The surface that the binder covered was mostly helical, a patch where lysines and an asparagine lay beside leucines and a tyrosine. It belonged to a VRR-NUC domain-containing protein, and the binder was a nanobody of 115 residues. Every structure and binding effect described here came from computation, and none was measured.

Target sequence: MRHLEDNLQKSIIKYWDLKYPKWKKRLACVPNGGKRNAIEAAKFKQMGVRAGFPDLILLIPNKFYPFCGIELKIKTGRQSEHQKEYQKEFESIGAKYVVVRSLDEFIKVVNDYLKYV

Starting nanobody: QVQLQESGGGLVQAGGSLRLSCAVSGITFSAYHFYWYRQAPGKQRELVAIIISTGITIYADSAKGRFTISRDNTKNTVYLQMDNLKPEDTAVYYCNALAGDDEYWGQGTQVTVSS

A model of the two together, with the target as the first chain:
Amino acid sequence: MRHLEDNLQKSIIKYWDLKYPKWKKRLACVPNGGKRNAIEAAKFKQMGVRAGFPDLILLIPNKFYPFCGIELKIKTGRQSEHQKEYQKEFESIGAKYVVVRSLDEFIKVVNDYLKYV
Amino acid sequence: QVQLQESGGGLVQAGGSLRLSCAVSGITFSAYHFYWYRQAPGKQRELVAIIISTGITIYADSAKGRFTISRDNTKNTVYLQMDNLKPEDTAVYYCNALAGDDEYWGQGTQVTVSS
């Protein structure tokens, strides 16, 4: 699961950095994953790691949205309840939230988003 | 066993052309994105070109207009056509494959462009 989503994320970052080098810093990972024992999990929670936060943030405002949260899922993976809560949080402040399952899907979403920059 | 085998490197005069090949075995070729990287002496490895499993291509600014990445799903081979070569293109060129399952690297092929 995690290995497969990591490779999807790698492909997205490789694409972004090559296609939009002037905007390299505008797409960033929020590291909220990894294997953790109970002590490490409590420490990361105390540091503000939030269950369900999107994997990537696109920090480019467009005509309709101030920014876009991007959740990565492989195959038939579904949003967790925490991820659904974060979708509501993003949408409540007018931000865009998307679920992306492939590099091709990412490209389509970003192309549509950037039309209105 | 997965293999990425680059070939087609060599010595060429500035202004010349080379075609690199990356022969791929041991994976479902059509499912992978492919990448050409290069590494010049004393420099960090840099991404030169991407070809996505669906055929979309992306190029570094240094390669645009001179290099063309392509794939042949029937021969399980990725190509990098390099035209109007410059001494700055001298490097070891690496083929890289990535899909949701795994990432693989070739051993590299040397390209040397003389002035």
């Amino acid at each position: 699961m995690r290995h497969l989503e990591d490779n999807l994320q790698k492909s997205i970052i490789k694409y972004w950095d090559l296609k939009y080098p002037k905007w390299k810093k505008r797409l960033a990972c929020v590291p909220n994953g990894g294997k953790r024992n109970a002590i490490e999990a409590a420490k990361f929670k105390q540091m503000g790691v939030r269950a369900g936060f999107p994997d990537l943030i696109l920090l480019i405002p467009n005509k309709f949205y101030p920014f876009c949260g991007i959740e990565l899922k492989i195959k038939t993976g579904r949003q967790s309840e925490h991820q659904k809560e974060y979708q509501k949080e993003f949408e409540s402040i007018g931000a865009k939230y998307v679920v992306v399952r492939s590099l091709d899907e990412f490209i389509k979403v970003v192309n549509d988003y950037l039309k209105y920059v | 066993q997965v293999q990425l085998q680059e070939s087609g490197g060599g010595l060429v005069q500035a202004g010349g052309s080379l075609r690199l090949s990356c022969a791929v075995s041991g994976i479902t070729f059509s499912a992978y994105h492919f990448y050409w990287y290069r590494q010049a002496p004393g420099k960090q490895r840099e991404l030169v070109a991407i070809i996505i499993s669906t055929g979309i291509t992306i190029y570094a600014d240094s390669a645009k207009g001179r290099f063309t990445i392509s794939r042949d799903n029937t021969k399980n081979t990725v190509y990098l056509q390099m035209d109007n070569l410059k001494p700055e293109d001298t490097a070891v060129y690496y083929c890289n494959a990535l899909a949701g399952d795994d990432e693989y690297w070739g051993q590299g092929t040397q390209v040397t462009v003389s002035s």

Numbering runs sequentially along each chain and follows no antibody scheme. In the starting model, the binder's CDR3 lay against target H3, L4, N7, K10, S11 and K14. Its CDR2 reached target K14, Y15, L18, K19, L103 and D104. Target K14 was closely surrounded: it formed hydrogen bonds with binder Y37 and N96 and a salt bridge with binder E103, while binder Y35, I50 and L98 rested against it.

## Mutant 1: G100A

With G100A in CDR3, predicted affinity for the target increased over the starting design. Glycine and alanine both made a backbone hydrogen bond to target N7, so the contacts did not explain the gain. Alanine allows fewer backbone conformations and may have steadied the loop. The edit was carried forward.

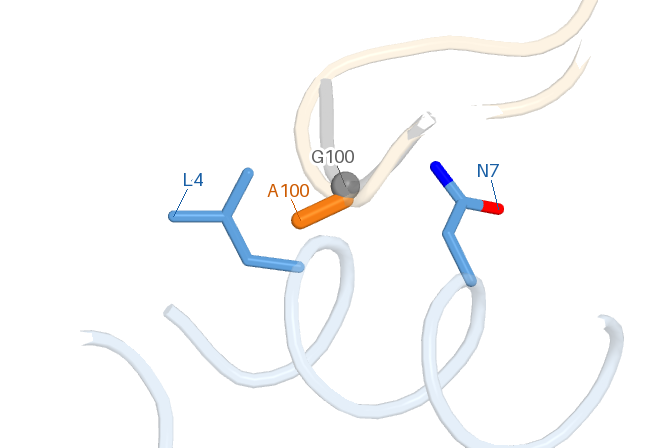
G100A beside target L4 and N7, with the old side chain in gray, the new one in orange and target residues in blue. Dashes in these pictures mark polar contacts in a single prediction; the discussion ignores those that don't recur across predictions.

## Mutant 2: Y59F

The CDR2 mutant Y59F was predicted to perform on par with the best design so far. Either ring only grazed target L18, which suggested that the tyrosine hydroxyl contributed little at the interface. Tyrosine stayed.

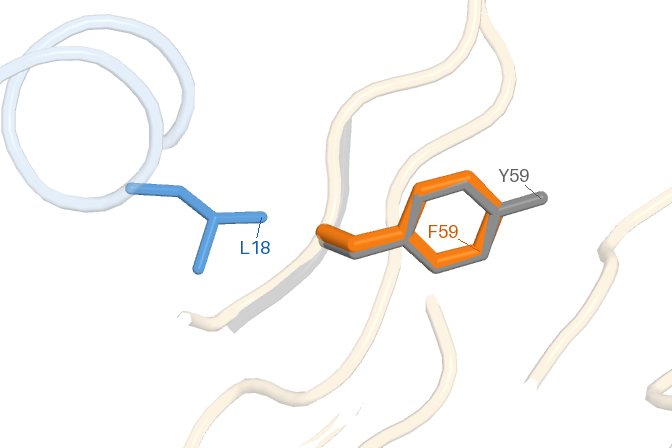
Y59F, shown with target L18.

## Mutant 3: D102I

The prediction marked D102I, in CDR3, as strongly affinity-reducing. Both aspartate and isoleucine had only marginal contact with target N7, but the neighboring binder residue E103 lost its salt bridge to target K10. Isoleucine branches right next to the backbone and may have shifted this stretch of the loop. The edit was dropped.

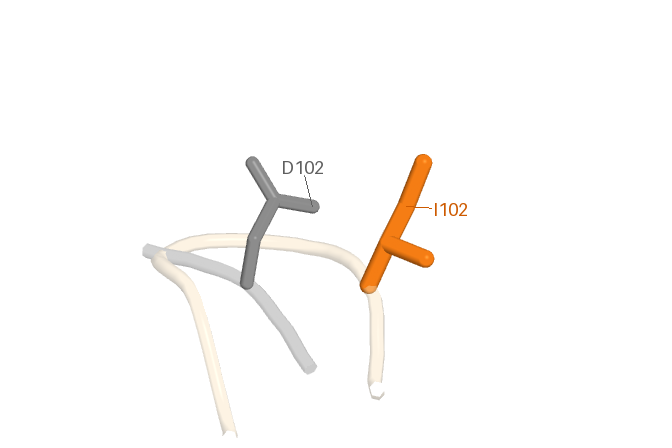
D102I, with the earlier binder superimposed on the new pose.

## Mutant 4: Y59P

Predicted affinity went down with Y59P. Proline brushed target L18 just as tyrosine had, leaving no explanation in the contacts. Because proline restricts the backbone and lacks an amide hydrogen, it may have disturbed the local shape of CDR2. It was not kept.

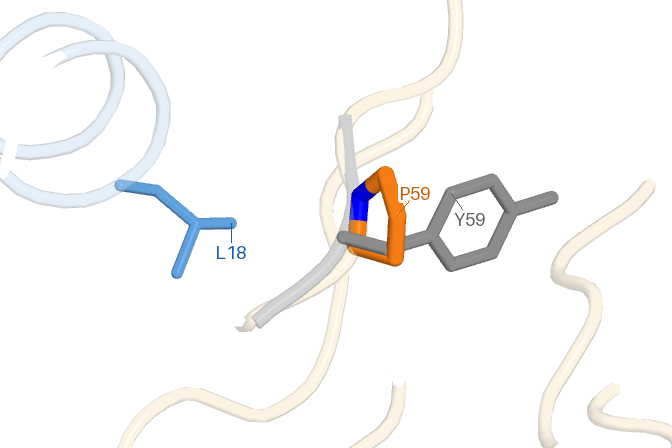
Y59P near target L18.

## Mutant 5: N96T

In the CDR3 mutant N96T, modelled recognition of the target was far poorer than in the best design so far. Asparagine had formed a hydrogen bond with target K14; with threonine, the binder could not be placed reliably. Threonine is also polar, but it is shorter and branched, and perhaps could not reach the lysine. Asparagine was retained.

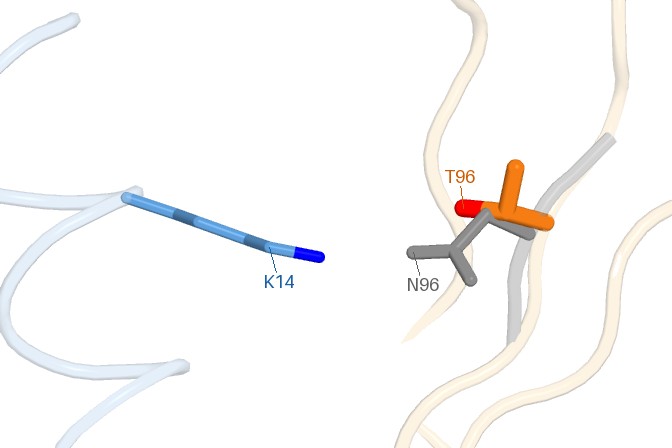
N96T, shown with target K14.

## Mutant 6: I58V

There was reason to expect that I58V, in CDR2, made binding stronger. Valine, smaller by one carbon, kept isoleucine's contacts with target Y15, L18 and K19, and nearby binder I56 now settled against target I107. The smaller side chain may have let CDR2 seat more closely on this hydrophobic surface. I58V joined G100A in the best design so far.

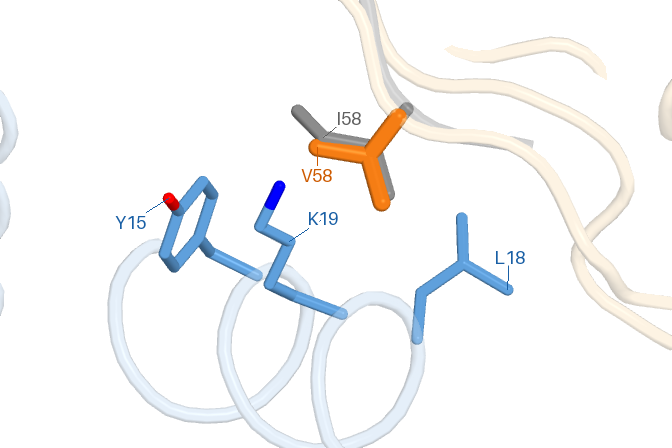
I58V among target Y15, L18 and K19.

## Mutant 7: Y59F

When Y59F was tried next to the new valine, computed affinity was roughly maintained. Position 59 still only skimmed target L18, so trimming its neighbor had apparently given the hydroxyl no new role. The edit was set aside.

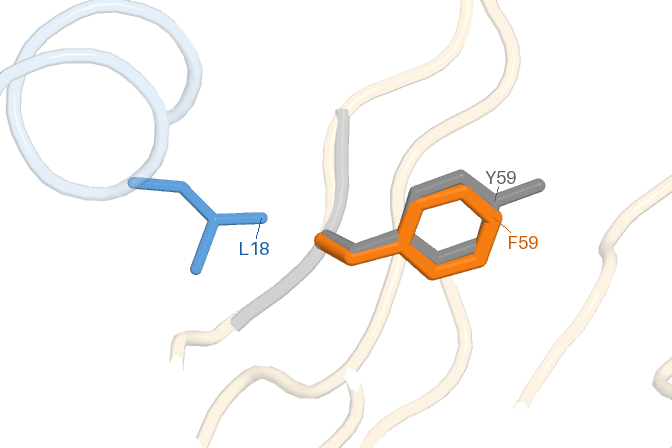
Y59F alongside target L18.

## Mutant 8: V58Q

The V58Q mutant was predicted to perform far worse than the best design so far. Glutamine still lay against target L18 and K19 but lost valine's contact with target Y15. A longer side chain ending in a polar amide probably suited this site poorly, since an aromatic ring, a leucine and the stem of a lysine offer mainly nonpolar surface. Valine stayed.

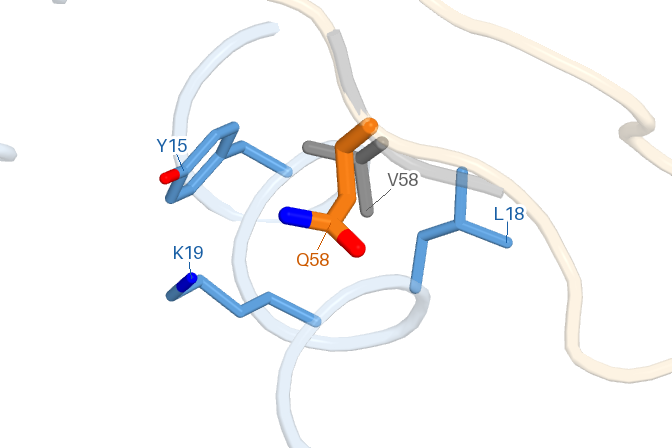
V58Q with target Y15, L18 and K19.

## Mutant 9: D102F

The prediction classed D102F as about affinity-neutral. Like aspartate, phenylalanine hardly met target N7, and it was not adopted. Its tolerance suggested that D102I had suffered from something other than lost charge, perhaps branching near the backbone, although the two edits were made on designs that differed at position 58.

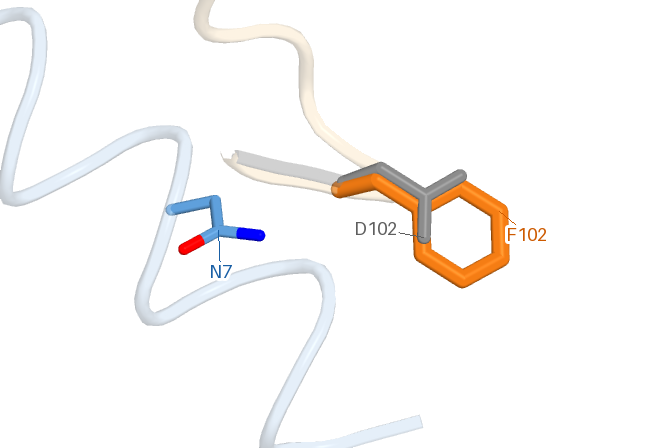
D102F near target N7.

## Mutant 10: L98V

Predicted affinity fell sharply with L98V in CDR3. Leucine had stretched across target N7, K10, S11 and K14, whereas the valine mutant gave no trustworthy arrangement of the complex from which to read contacts. Valine may have been too short, or branched too near the backbone, to cover that face of the helix. Leucine was kept.

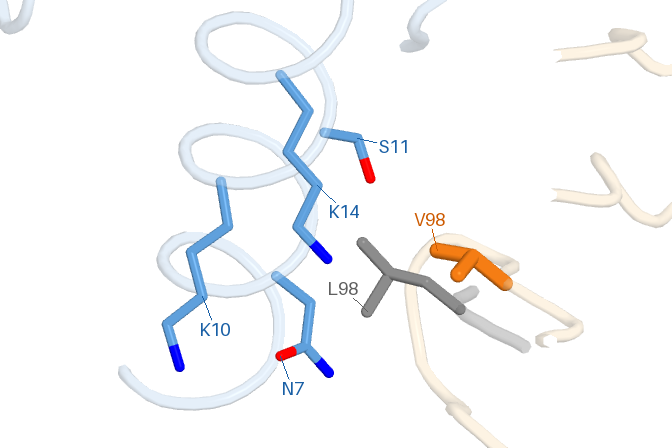
L98V with target N7, K10, S11 and K14.

## Mutant 11: Y59L

With Y59L, modelled recognition was about equal to that of the best design so far. Leucine, like tyrosine, stayed at the fringe of target L18. Binder framework residue L47 gained a contact with target K14, without evident benefit. An aromatic ring thus seemed unnecessary at position 59, but the edit was not carried forward.

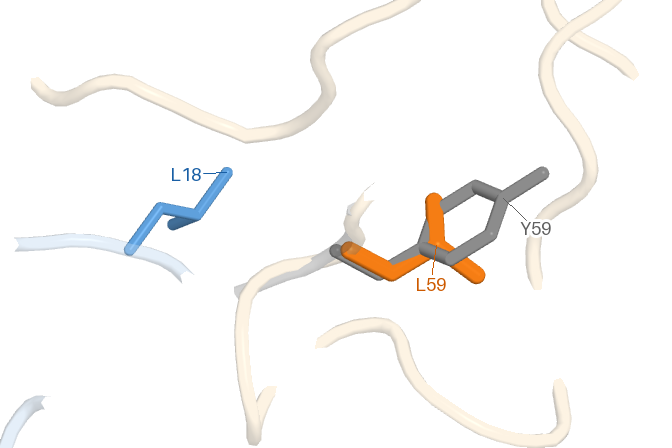
Y59L beside target L18.

## Mutant 12: A99G

The CDR3 edit A99G was expected to strengthen binding. Position 99 kept its backbone hydrogen bond to target N7 while the contacts around it changed. The backbone of binder D102 gained a hydrogen bond to that asparagine, binder A100 lost its own, and binder L98 came away from target K14. Glycine's freedom may have let the loop take a less strained path. The edit was added to G100A and I58V.

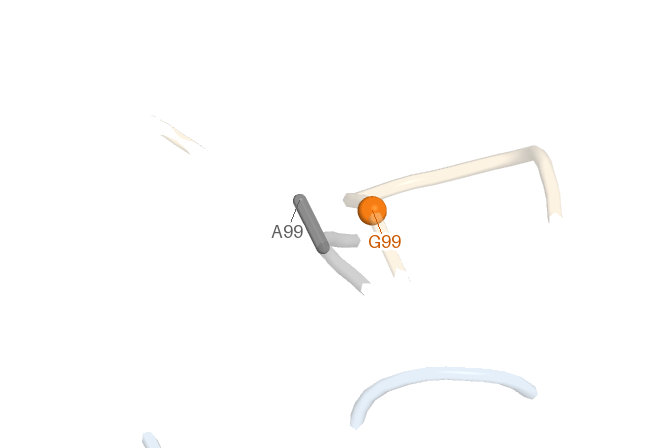
A close view of A99G in the binder.

## Mutant 13: Y59F

On the design that now included A99G, the Y59F mutant's predicted affinity held about level. Contact with target L18 was again slight before and after the edit, so the change in CDR3 seemed not to affect what this position needed. Tyrosine remained.

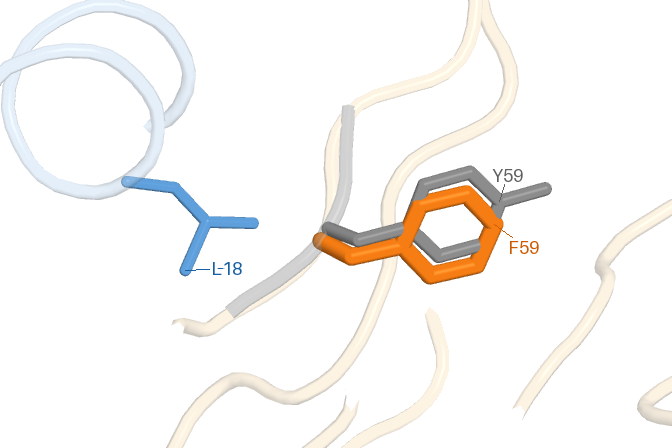
The Y59F site and target L18.

## Mutant 14: G99N

In the prediction, G99N performed about as well as the best design so far. Asparagine preserved the backbone hydrogen bond from position 99 to target N7, but the one from binder D102 disappeared, making that bond an unlikely sole cause of glycine's advantage. Glycine and asparagine both accept backbone angles that alanine disfavors, which could account for all three results. Glycine was kept.

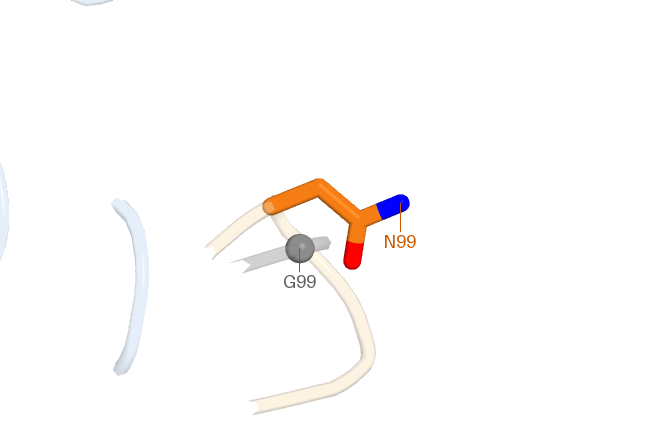
A close view of G99N in the binder.

## Mutant 15: L98M

L98M was computed to be roughly neutral for affinity. Methionine covered target N7, K10 and S11 as leucine did, and also reached target K14. Together with L98V, this suggested that the position needed a hydrophobic side chain with more reach than valine. Leucine stayed in place.

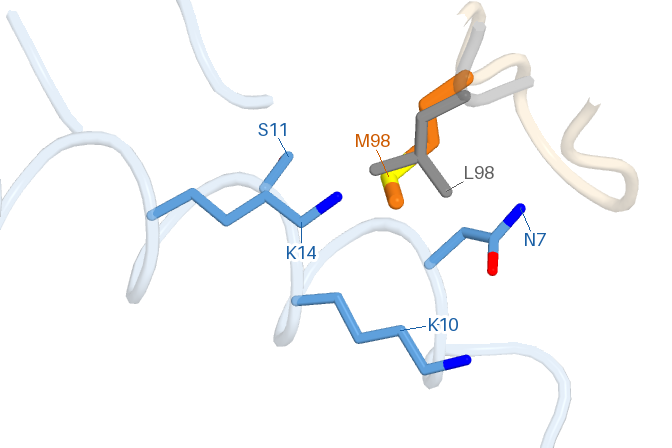
L98M against target N7, K10, S11 and K14.

## Mutant 16: V58M

Predicted affinity dropped steeply with V58M. Methionine met target Y15, L18 and K19 just as valine had, so the contacts alone did not explain the loss. Isoleucine, glutamine and methionine had all fared worse than valine, which pointed to a site where compactness mattered as well as nonpolar character. The edit was discarded.

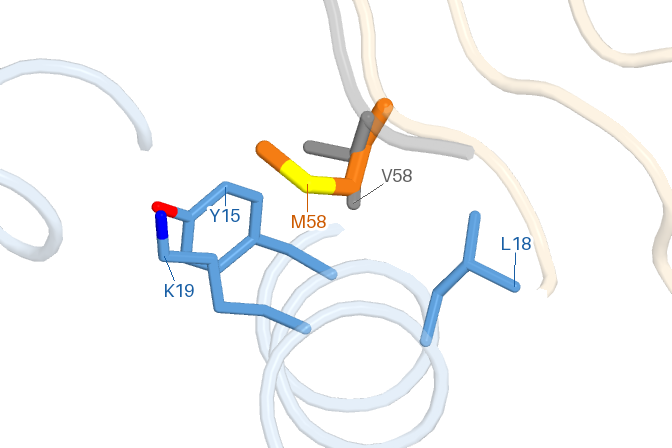
V58M beside target Y15, L18 and K19.

## The final design and what the target favored

The best design overall was mutant 12, which carried I58V, A99G and G100A. It was predicted to bind far better than the starting nanobody, and its interface was modelled with confidence.

Final sequence: QVQLQESGGGLVQAGGSLRLSCAVSGITFSAYHFYWYRQAPGKQRELVAIIISTGITVYADSAKGRFTISRDNTKNTVYLQMDNLKPEDTAVYYCNALGADDEYWGQGTQVTVSS

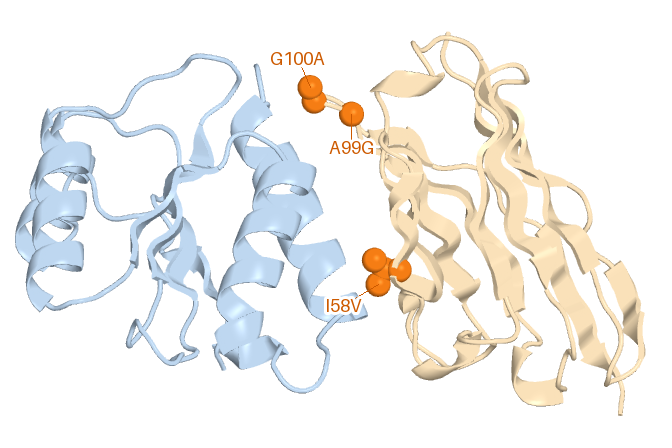
The whole final complex, with the target in pale blue, the binder in pale orange and the side chains that differ from the start as orange spheres.

The predictions favored a binder that gave the target's lysines polar partners: binder Y37 and N96 for target K14, and the acidic E103 for target K10 and K14. Beside these, binder L47, I50, I52 and I56 supplied hydrophobic contact with target L18, L103 and I107. Of these binder positions only 96 was edited, so the roles of the others rested on the modelled structure alone.

Among the other edited binder positions, the predictions favored a compact valine at 58, against target Y15, L18 and K19, and a longer hydrophobic residue, leucine or methionine, at 98. Where the CDR3 backbone met target N7, they favored glycine or asparagine at 99 and alanine at 100. Position 59 accepted tyrosine, phenylalanine or leucine, and 102 accepted aspartate or phenylalanine. The choices to avoid were glutamine or methionine at 58, threonine at 96, valine at 98 and, even at the edge of the interface, proline at 59 or isoleucine at 102.